Design review of a nanobody against a Cellvibrionales Nudix hydrolase

The starting design was a 112-residue nanobody (VHH) that the model could not place with confidence anywhere on its target, a Nudix hydrolase domain-containing protein from Cellvibrionales. Every structure and outcome described here reflects how a structure prediction model saw the interface, and none was measured in a laboratory.

Target sequence: MKNLSTKHYKTARCILYAEDKFLLAIHHHAKAKSKGKWGLPGGRTESGEHLEDTVRRELTEELKIHVGDLHKIGDYPHNDRWHRIYGAECHGQIQSFDRKELQEIAWYSLDQVFGLHESHQLHAGWEYAAMCEFERILNPVELI

Starting design: EVQLVESGGGLVQAGGSLRLSCVASGISSWDGILAWYRQPPGNERDWVATIYGSLTEYADSVKGRFTVSRDNAKNTLYLQMNSLEPEDTATYYCWDITRFIWGQGTLVTVSS

Modelled complex:
């Protein structure tokens, strides 16, 4: 039997922030309970890849963008594995996205993301909490 | 309705141990993604540990010293803190990430 660490691979995703809004996307290949729900861009690490490089590669592949500094938000569980979450300010407009990977993208205010959370329209269920942590890191705000 | 209350904080000598508890009230079955955070005096809040089902993860600064666990029969989340260091001094908060509910915190002071 292979002696495997519980963390021998990881998934990395990114919260993109611009002008008081956060980017969410619907991925084509989500599992049944998450199908059609709004989540974060990102994906699995490739062999030998650091988590930050994974996020940068996935943003280029899915959204055709590059970002500056990545802020580590934390590790969040979904589908029996850990997802590393980063945050980044998006300084340009997203001109297009990879329609093979993504069904839709949209920018939501934090209040609108809370509405999605309350109506169970978020892919993993922790996206709102992670966005609140990112906003706290960037700008001290009162939590509810 | 649902409230989280931490307890078990206090003054402890370096090298000592404490166990923190977080009890959820107003709910019959406390499921979800649960975490411990801490806020050192005059500093930002830091992640400590997360538990979801059988999955656990820890900040590098506490790995091997702290253990998060839960007792479903008591709707209680625990943080066992061993080999405490002065740098562990903080107000410790439990957080139900799924429901977006924070506890009010319990102060841990580790003296050298």
């Amino acid at each position: 039997m292979k002696n495997l660490s519980t963390k021998h691979y990881k998934t990395a995703r990114c919260i993109l922030y611009a002008e008081d809004k956060f980017l969410l996307a619907i991925h084509h290949h989500a599992k049944a309970k998450s199908k059609g729900k709004w989540g974060l861009p990102g994906g699995r690490t490739e062999s030998g890849e650091h988590l930050e490089d994974t996020v940068r590669r996935e943003l280029t592949e899915e959204l055709k963008i590059h970002v500056g500094d990545l802020h580590k938000i934390g590790d969040y569980p979904h589908n029996d594995r850990w997802h590393r979450i980063y945050g980044a300010e998006c300084h340009g407009q997203i001109q297009s996205f990879d329609r093979k990977e993504l069904q839709e993208i949209a920018w939501y205010s934090l209040d609108q993301v809370f509405g999605l959370h309350e109506s169970h329209q978020l892919h993993a269920g922790w996206e709102y909490a992670a966005m609140c942590e990112f906003e706290r890191i960037l700008n001290p705000v009162e939590l509810i | 309705e649902v409230q989280l209350v931490e307890s078990g904080g206090g003054l402890v000598q370096a090298g000592g141990s404490l166990r923190l508890s977080c009890v959820a009230s107003g709910i019959s079955s406390w499921d979800g993604i649960l975490a411990w955070y801490r806020q050192p005096p005059g500093n930002e809040r830091d992640w400590v540990a997360t538990i979801y089902g059988s999955l656990t993860e820890y900040a590098d600064s506490v790995k091997g010293r702290f253990t998060v666990s839960r007792d479903n029969a008591k709707n209680t989340l625990y943080l066992q803190m061993n080999s405490l260091e002065p740098e562990d001094t903080a107000t410790y908060y439990c957080w139900d990430i799924t429901r977006f509910i924070w506890g009010q915190g319990t102060l841990v002071t580790v003296s050298s």

Residues are numbered sequentially along each chain, without an antibody numbering scheme. All changes were in the binder, and each mutant was made from and compared with the best design up to that point, called the parent.

1. Y52I+I97Y was computed to be unfavorable. The pair replaced an aromatic ring with a branched aliphatic side chain in CDR2 and did the reverse in CDR3. Neither parent nor mutant had a reliable placement, so contacts could not explain the result, and neither change could be blamed alone.

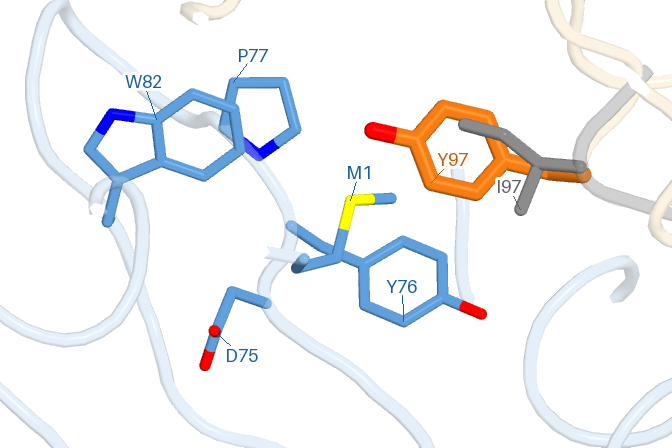
I97Y with the parent laid onto the mutant's pose, showing the old side chain in gray, the new one in orange, and target residues including D75, Y76, P77 and W82 in blue. Each close-up shows one of several predicted models, with close polar atoms joined by dashes; the description keeps to bonds found in a majority of the models.

2. F100D made the nanobody less likely to bind, by the model. A large hydrophobic ring in CDR3 became a short, negatively charged side chain. Aspartate is costly to bury without a polar partner, but with the pose unresolved this was only a possible reason.

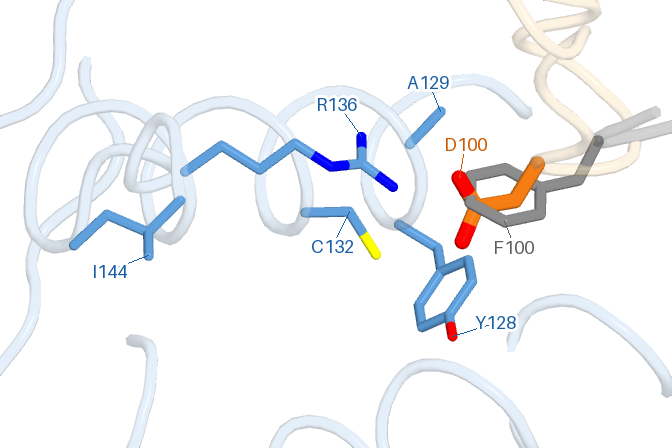
F100D, shown with target residues Y128, A129, C132 and R136.

3. With L55R, the computed effect was unfavorable. Arginine put a long, positively charged side chain in place of a nonpolar one in CDR2. The binder's position remained uncertain, and the loss could not be traced to any target residue.

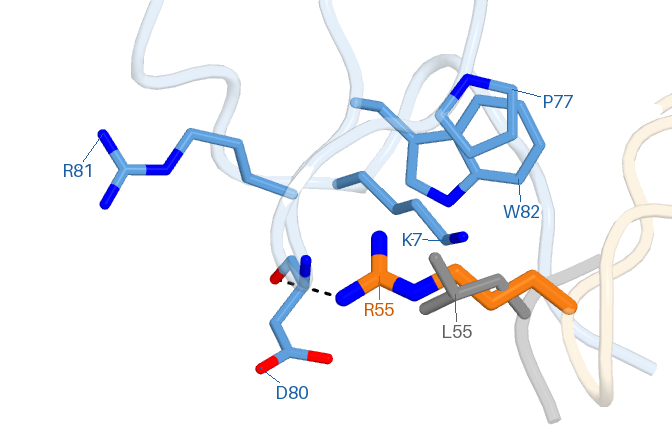
L55R, shown with target residues K7, P77, D80, R81 and W82.

4. The Y52M mutant was less likely to bind than its parent, by the model. Methionine kept some hydrophobic bulk at this CDR2 position while giving up tyrosine's flat ring and hydroxyl. No dependable pose emerged to show which feature mattered.

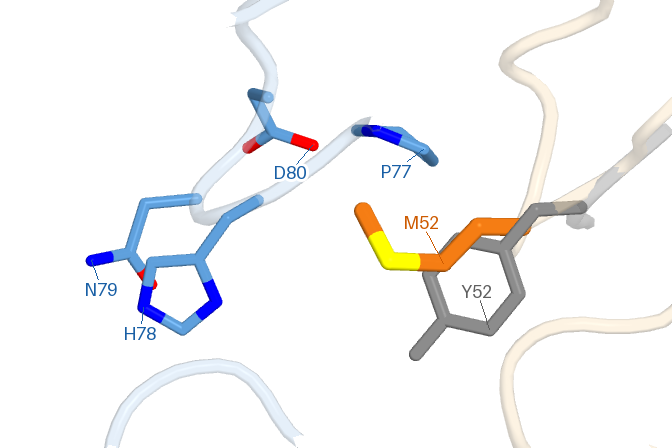
Y52M, shown with target residues P77, H78, N79 and D80.

5. W95M+F100L was computed to be about neutral, and the starting design remained the parent. Two CDR3 aromatics became smaller nonpolar residues, and the placement stayed unsettled. Both changes might have been harmless, or one might have offset the other.

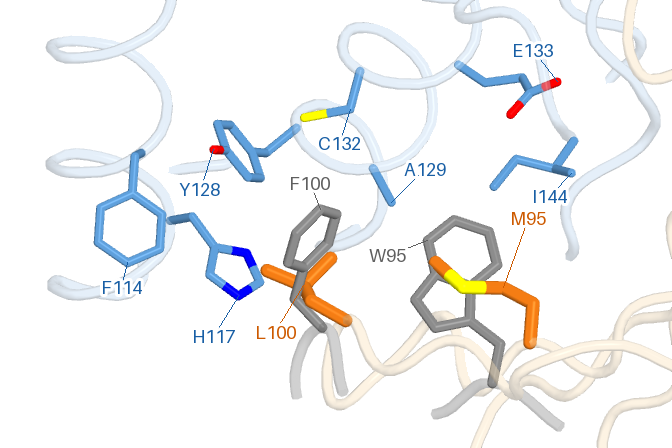
W95M+F100L, shown with target residues including H117, Y128, A129, C132 and E133.

6. L55Y lowered the modelled likelihood of binding. Tyrosine brought a rigid ring with a polar tip to CDR2, taking up more room than leucine. There were no trustworthy contacts on either side of the comparison to account for the result.

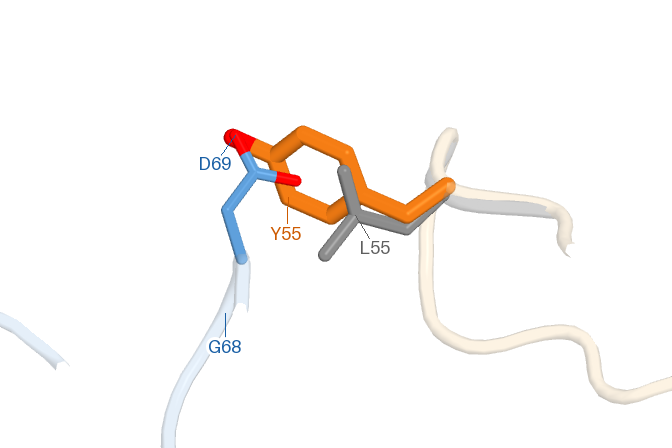
L55Y with the parent laid onto the mutant's pose, shown with target residues G68 and D69.

7. For F100H, the prediction was unfavorable. Histidine preserved a flat ring in CDR3 but was smaller and more polar than phenylalanine. Together with F100D, this suggested that position 100 preferred a nonpolar side chain, although the pose was still too doubtful to show why.

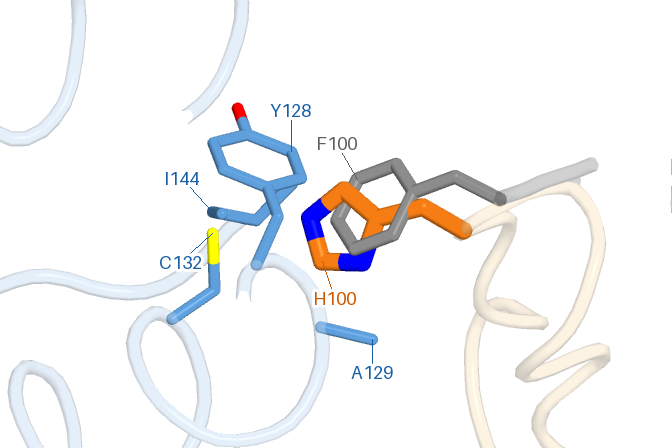
F100H, shown with target residues Y128, A129, C132 and I144.

8. L55F was computed to be unfavorable, and again the model did not settle on a placement. Phenylalanine lacks the hydroxyl of tyrosine, so polarity alone could not explain why both fared poorly at this CDR2 position. The bulk or stiffness of a ring was a plausible common cause.

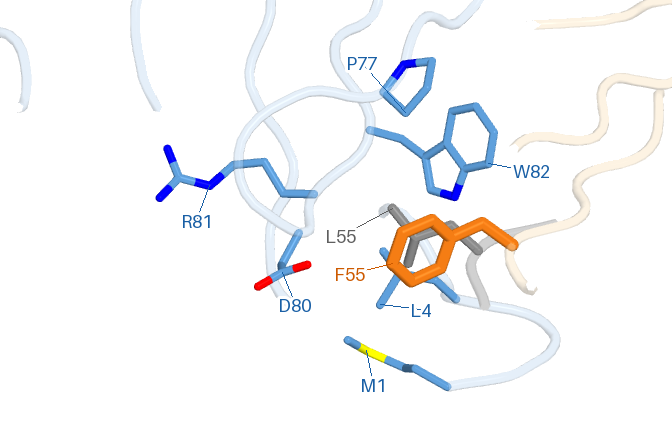
L55F, shown with target residues including P77, D80, R81 and W82.

9. L55M was more likely to bind, by the model, and became the parent. The binder now took a confident pose, with M55 in CDR2 lying against target P77, D80, R81 and W82, where a short loop joins two strands. Methionine is close to leucine in size but unbranched and more flexible. It could plausibly follow this uneven surface better than leucine or either aromatic, without bringing arginine's charge near target R81.

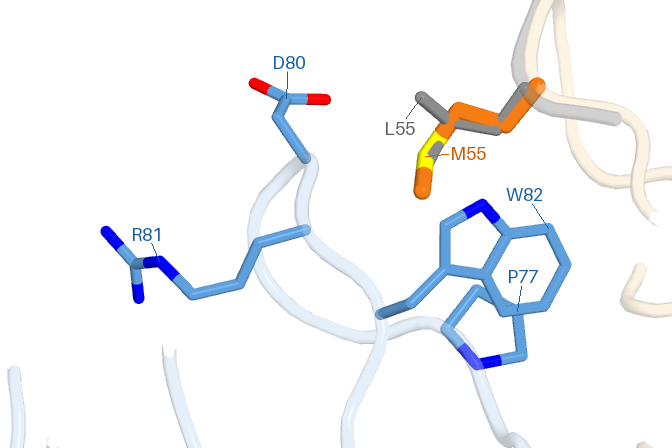
L55M, shown with target residues P77, D80, R81 and W82.

10. Y52R was computed to be strongly unfavorable. In the parent, Y52 rested on target P77, whereas the mutant could no longer be placed reliably. Aromatic rings stack well against proline, and losing that pairing was a reasonable explanation. It also agreed with the earlier result for Y52M, another flexible side chain without a ring.

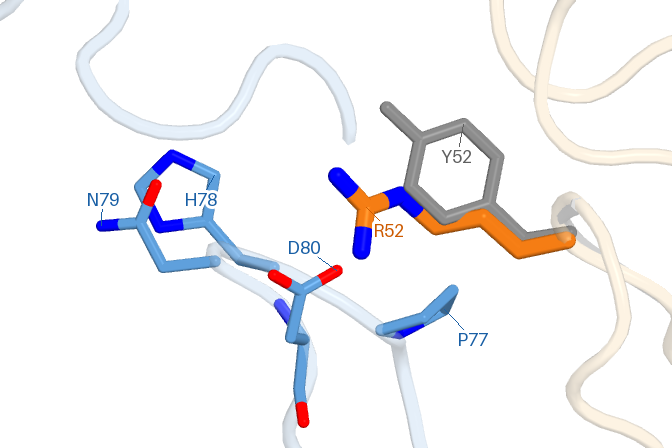
Y52R laid onto the parent's pose, shown with target residues P77, H78, N79 and D80.

11. Y52M+E57M left the binder far less likely to bind, by the model. Before these CDR2 changes, Y52 touched target P77, and E57 lay against target W82, close to the like charge of target D75. Afterward the pose was uncertain, so any relief from removing that charge was insufficient. Y52M had been unfavorable alone in the starting design, making it a suspect, but E57M was never tested separately.

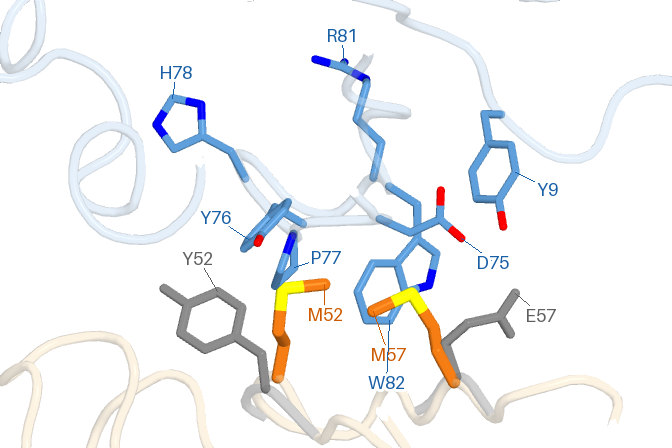
Y52M+E57M laid onto the parent's pose, shown with target residues including D75, Y76, P77 and W82.

12. The computed effect of I33D+Y52G was strongly unfavorable. I33 in CDR1 had contacted target P77 and W126, with Y52 meeting the same proline. The mutant put a charge at one position, removed the side chain at the other, and had no dependable pose. Stripping the nonpolar cover from target P77 probably hurt, though the share of each change was unknown.

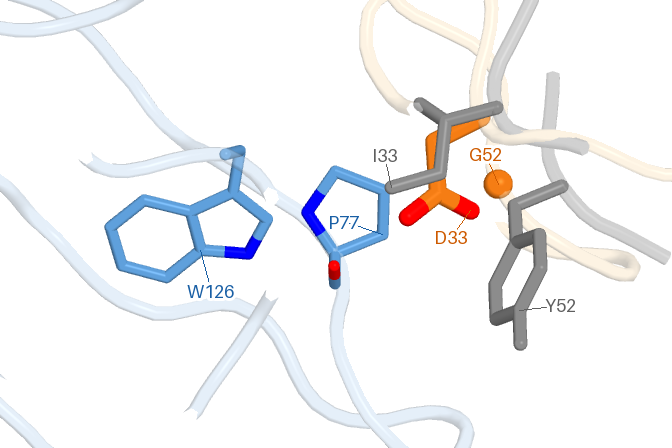
I33D+Y52G, shown with target residues P77 and W126.

13. T56V+F100L was computed to be favorable, and both changes joined L55M in the parent. In CDR2, V56 only grazed target W82, as threonine had. In CDR3, L100 kept phenylalanine's contacts with target helix residues Y128 and A129 but no longer reached C132. In the binder framework, Y37 gained hydrogen bonds to target Y76 and the backbone of I73, and W47 came against target G74. Meanwhile binder E44 lost its salt bridge to target R136, binder M55 left target P77, and the binder T98 backbone lost its hydrogen bond to target H117. This suggested a small reseating toward the target's strand, which could not be credited to either change alone.

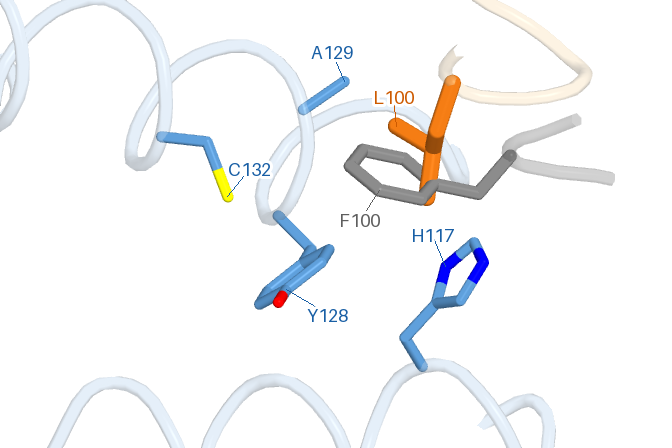
F100L, shown with target residues H117, Y128, A129 and C132.

14. With I33R+L100I, binding became less likely, by the model, and the nanobody adopted a different pose. Where I33 had touched target P77, R33 formed a salt bridge with target E104 and a hydrogen bond to the backbone of I105, while sitting near the like charge of target R99. Residue 100 moved from target Y128 and A129 to Y108, Q112 and L116. The new contacts apparently did not make up for those abandoned.

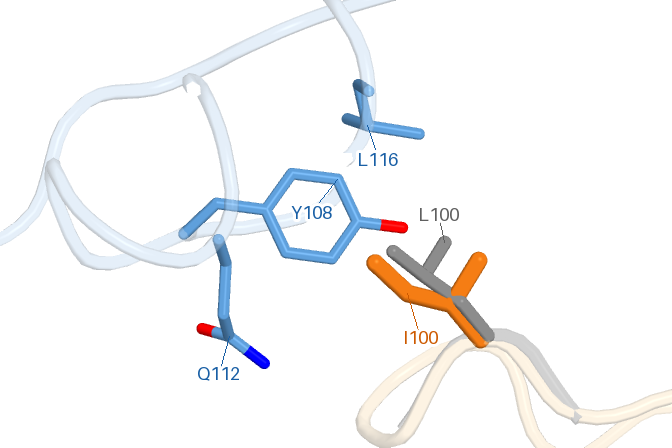
L100I with the parent laid onto the mutant's pose, shown with target residues Y108, Q112 and L116.

15. I33V was computed to be strongly unfavorable. Valine is just one carbon smaller than isoleucine, which had rested on target P77, yet the model lost confidence in the whole placement. Hydrophobic character alone seemed insufficient at this CDR1 position, where the extra reach of isoleucine may have been needed to meet the proline.

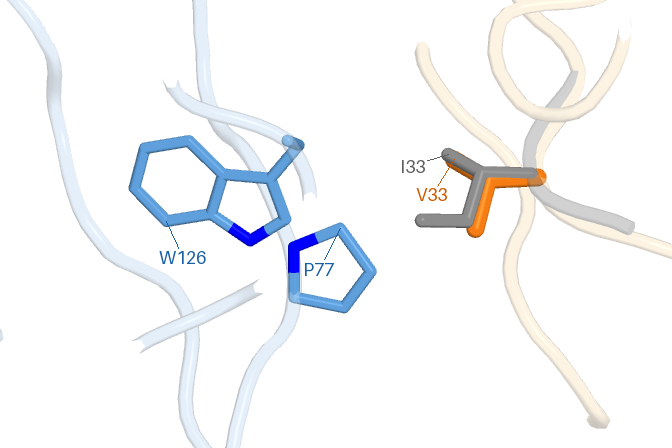
I33V laid onto the parent's pose, shown with target residues P77 and W126.

16. T50R made binding far less likely, by the model. T50 in CDR2 had hydrogen-bonded to the backbone of target D75 and sat against W82, while the mutant had no reliable pose. A short hydroxyl-bearing side chain suits a close approach to a strand, and arginine was probably too large for that space.

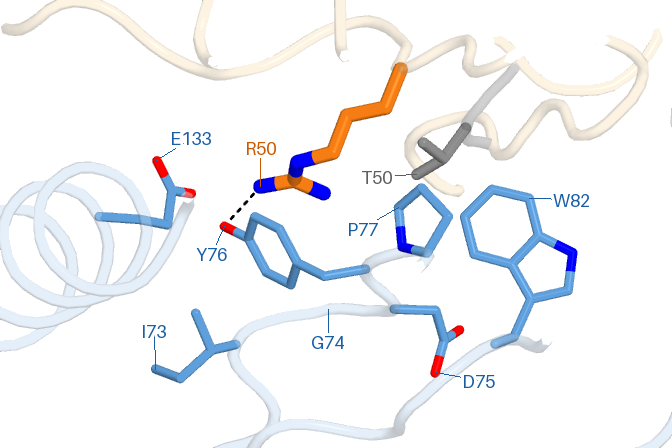
T50R, shown with target residues including G74, D75, Y76 and W82.

17. E57S was computed to be strongly favorable and was carried into the parent. Glutamate had made a salt bridge with target K10, but it also held a negative charge close to target D75. Serine gave up the salt bridge, kept the packing against target D75 and W82, and hydrogen-bonded to D75. Framework contacts appeared as well, with binder R45, W47 and W102 meeting target R136, I73 and C132, respectively. Replacing repulsion with a hydrogen bond plausibly let the whole face sit more snugly.

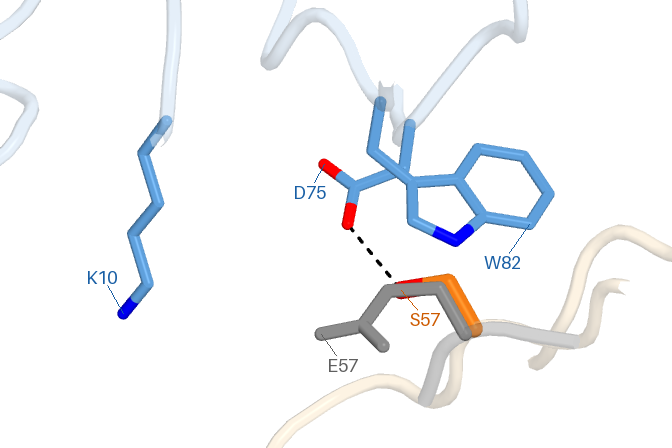
E57S, shown with target residues K10, D75 and W82.

18. The M55L+I97F mutant was far less likely to bind, by the model, and was not kept. L55 retained contact with target W82 but lost methionine's contacts with D80 and R81. In CDR3, F97 lay against target Y76, as isoleucine had. Along the target helix, binder R45 lost its packing against R136, binder W95 left E133, and binder W102 shifted its packing from C132 to E133. The return to leucine was a likely contributor, given mutant 9, but I97F could also have disturbed the fit.

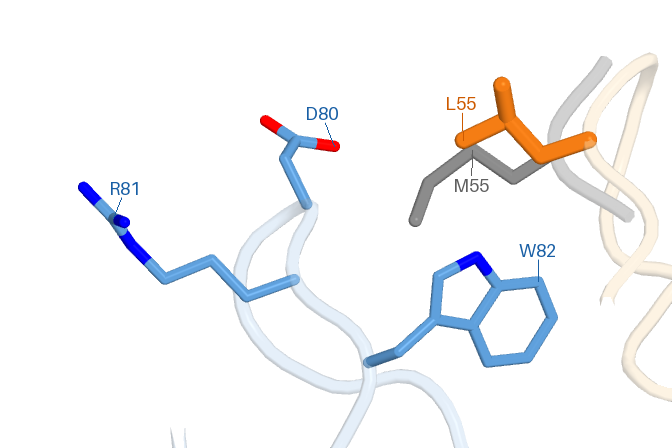
M55L, shown with target residues D80, R81 and W82.

The best design overall was mutant 17, carrying L55M+T56V+E57S+F100L. By the model, it was far more likely to bind than the starting design, and its interface was predicted with confidence.

Final design: EVQLVESGGGLVQAGGSLRLSCVASGISSWDGILAWYRQPPGNERDWVATIYGSMVSYADSVKGRFTVSRDNAKNTLYLQMNSLEPEDTATYYCWDITRLIWGQGTLVTVSS

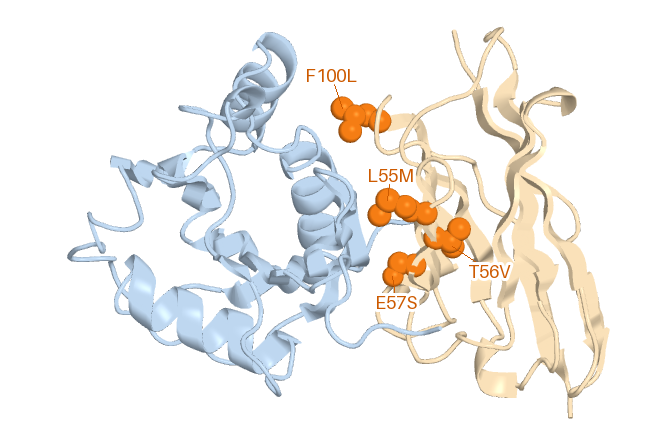
The whole final complex, with the target in pale blue, the binder in pale orange, and the side chains that differ from the start as orange spheres.

The predictions favored a binder spanning the target's strands and loop from H71 to W82 and its helix from Y128 to I137. On the strand side, they favored isoleucine at binder position 33 and tyrosine at 52 against target P77, with a flexible methionine at 55 across target D80, R81 and W82. Small hydroxyl-bearing residues suited target D75, with binder T50 bonding to its backbone and S57 supplying another hydrogen bond. On the helix, a nonpolar residue at binder position 100 suited target Y128 and A129, although leucine's advantage appeared only together with V56.

The framework carried much of the remaining modelled interface. Binder Y37 hydrogen-bonded to target I73 and Y76, binder E44 did so to target H71, and binder W47 covered target I73 to D75. Target E133 received a salt bridge from binder R45 and a hydrogen bond from binder W102. These framework positions were never varied, so their value was inferred from contacts alone. In CDR3, W95 lay on target A129 and E133, and I97 on target Y76, but neither was changed in isolation.

The predictions argued against an acidic residue at binder position 57, a shorter side chain at 33, loss of the ring at 52, and aspartate or histidine at 100. They also disfavored leucine or an aromatic at 55, and arginine at 50, 52 or 55. Overall, they favored closely fitted nonpolar side chains and small, uncharged hydrogen-bonding groups in the binder's loops.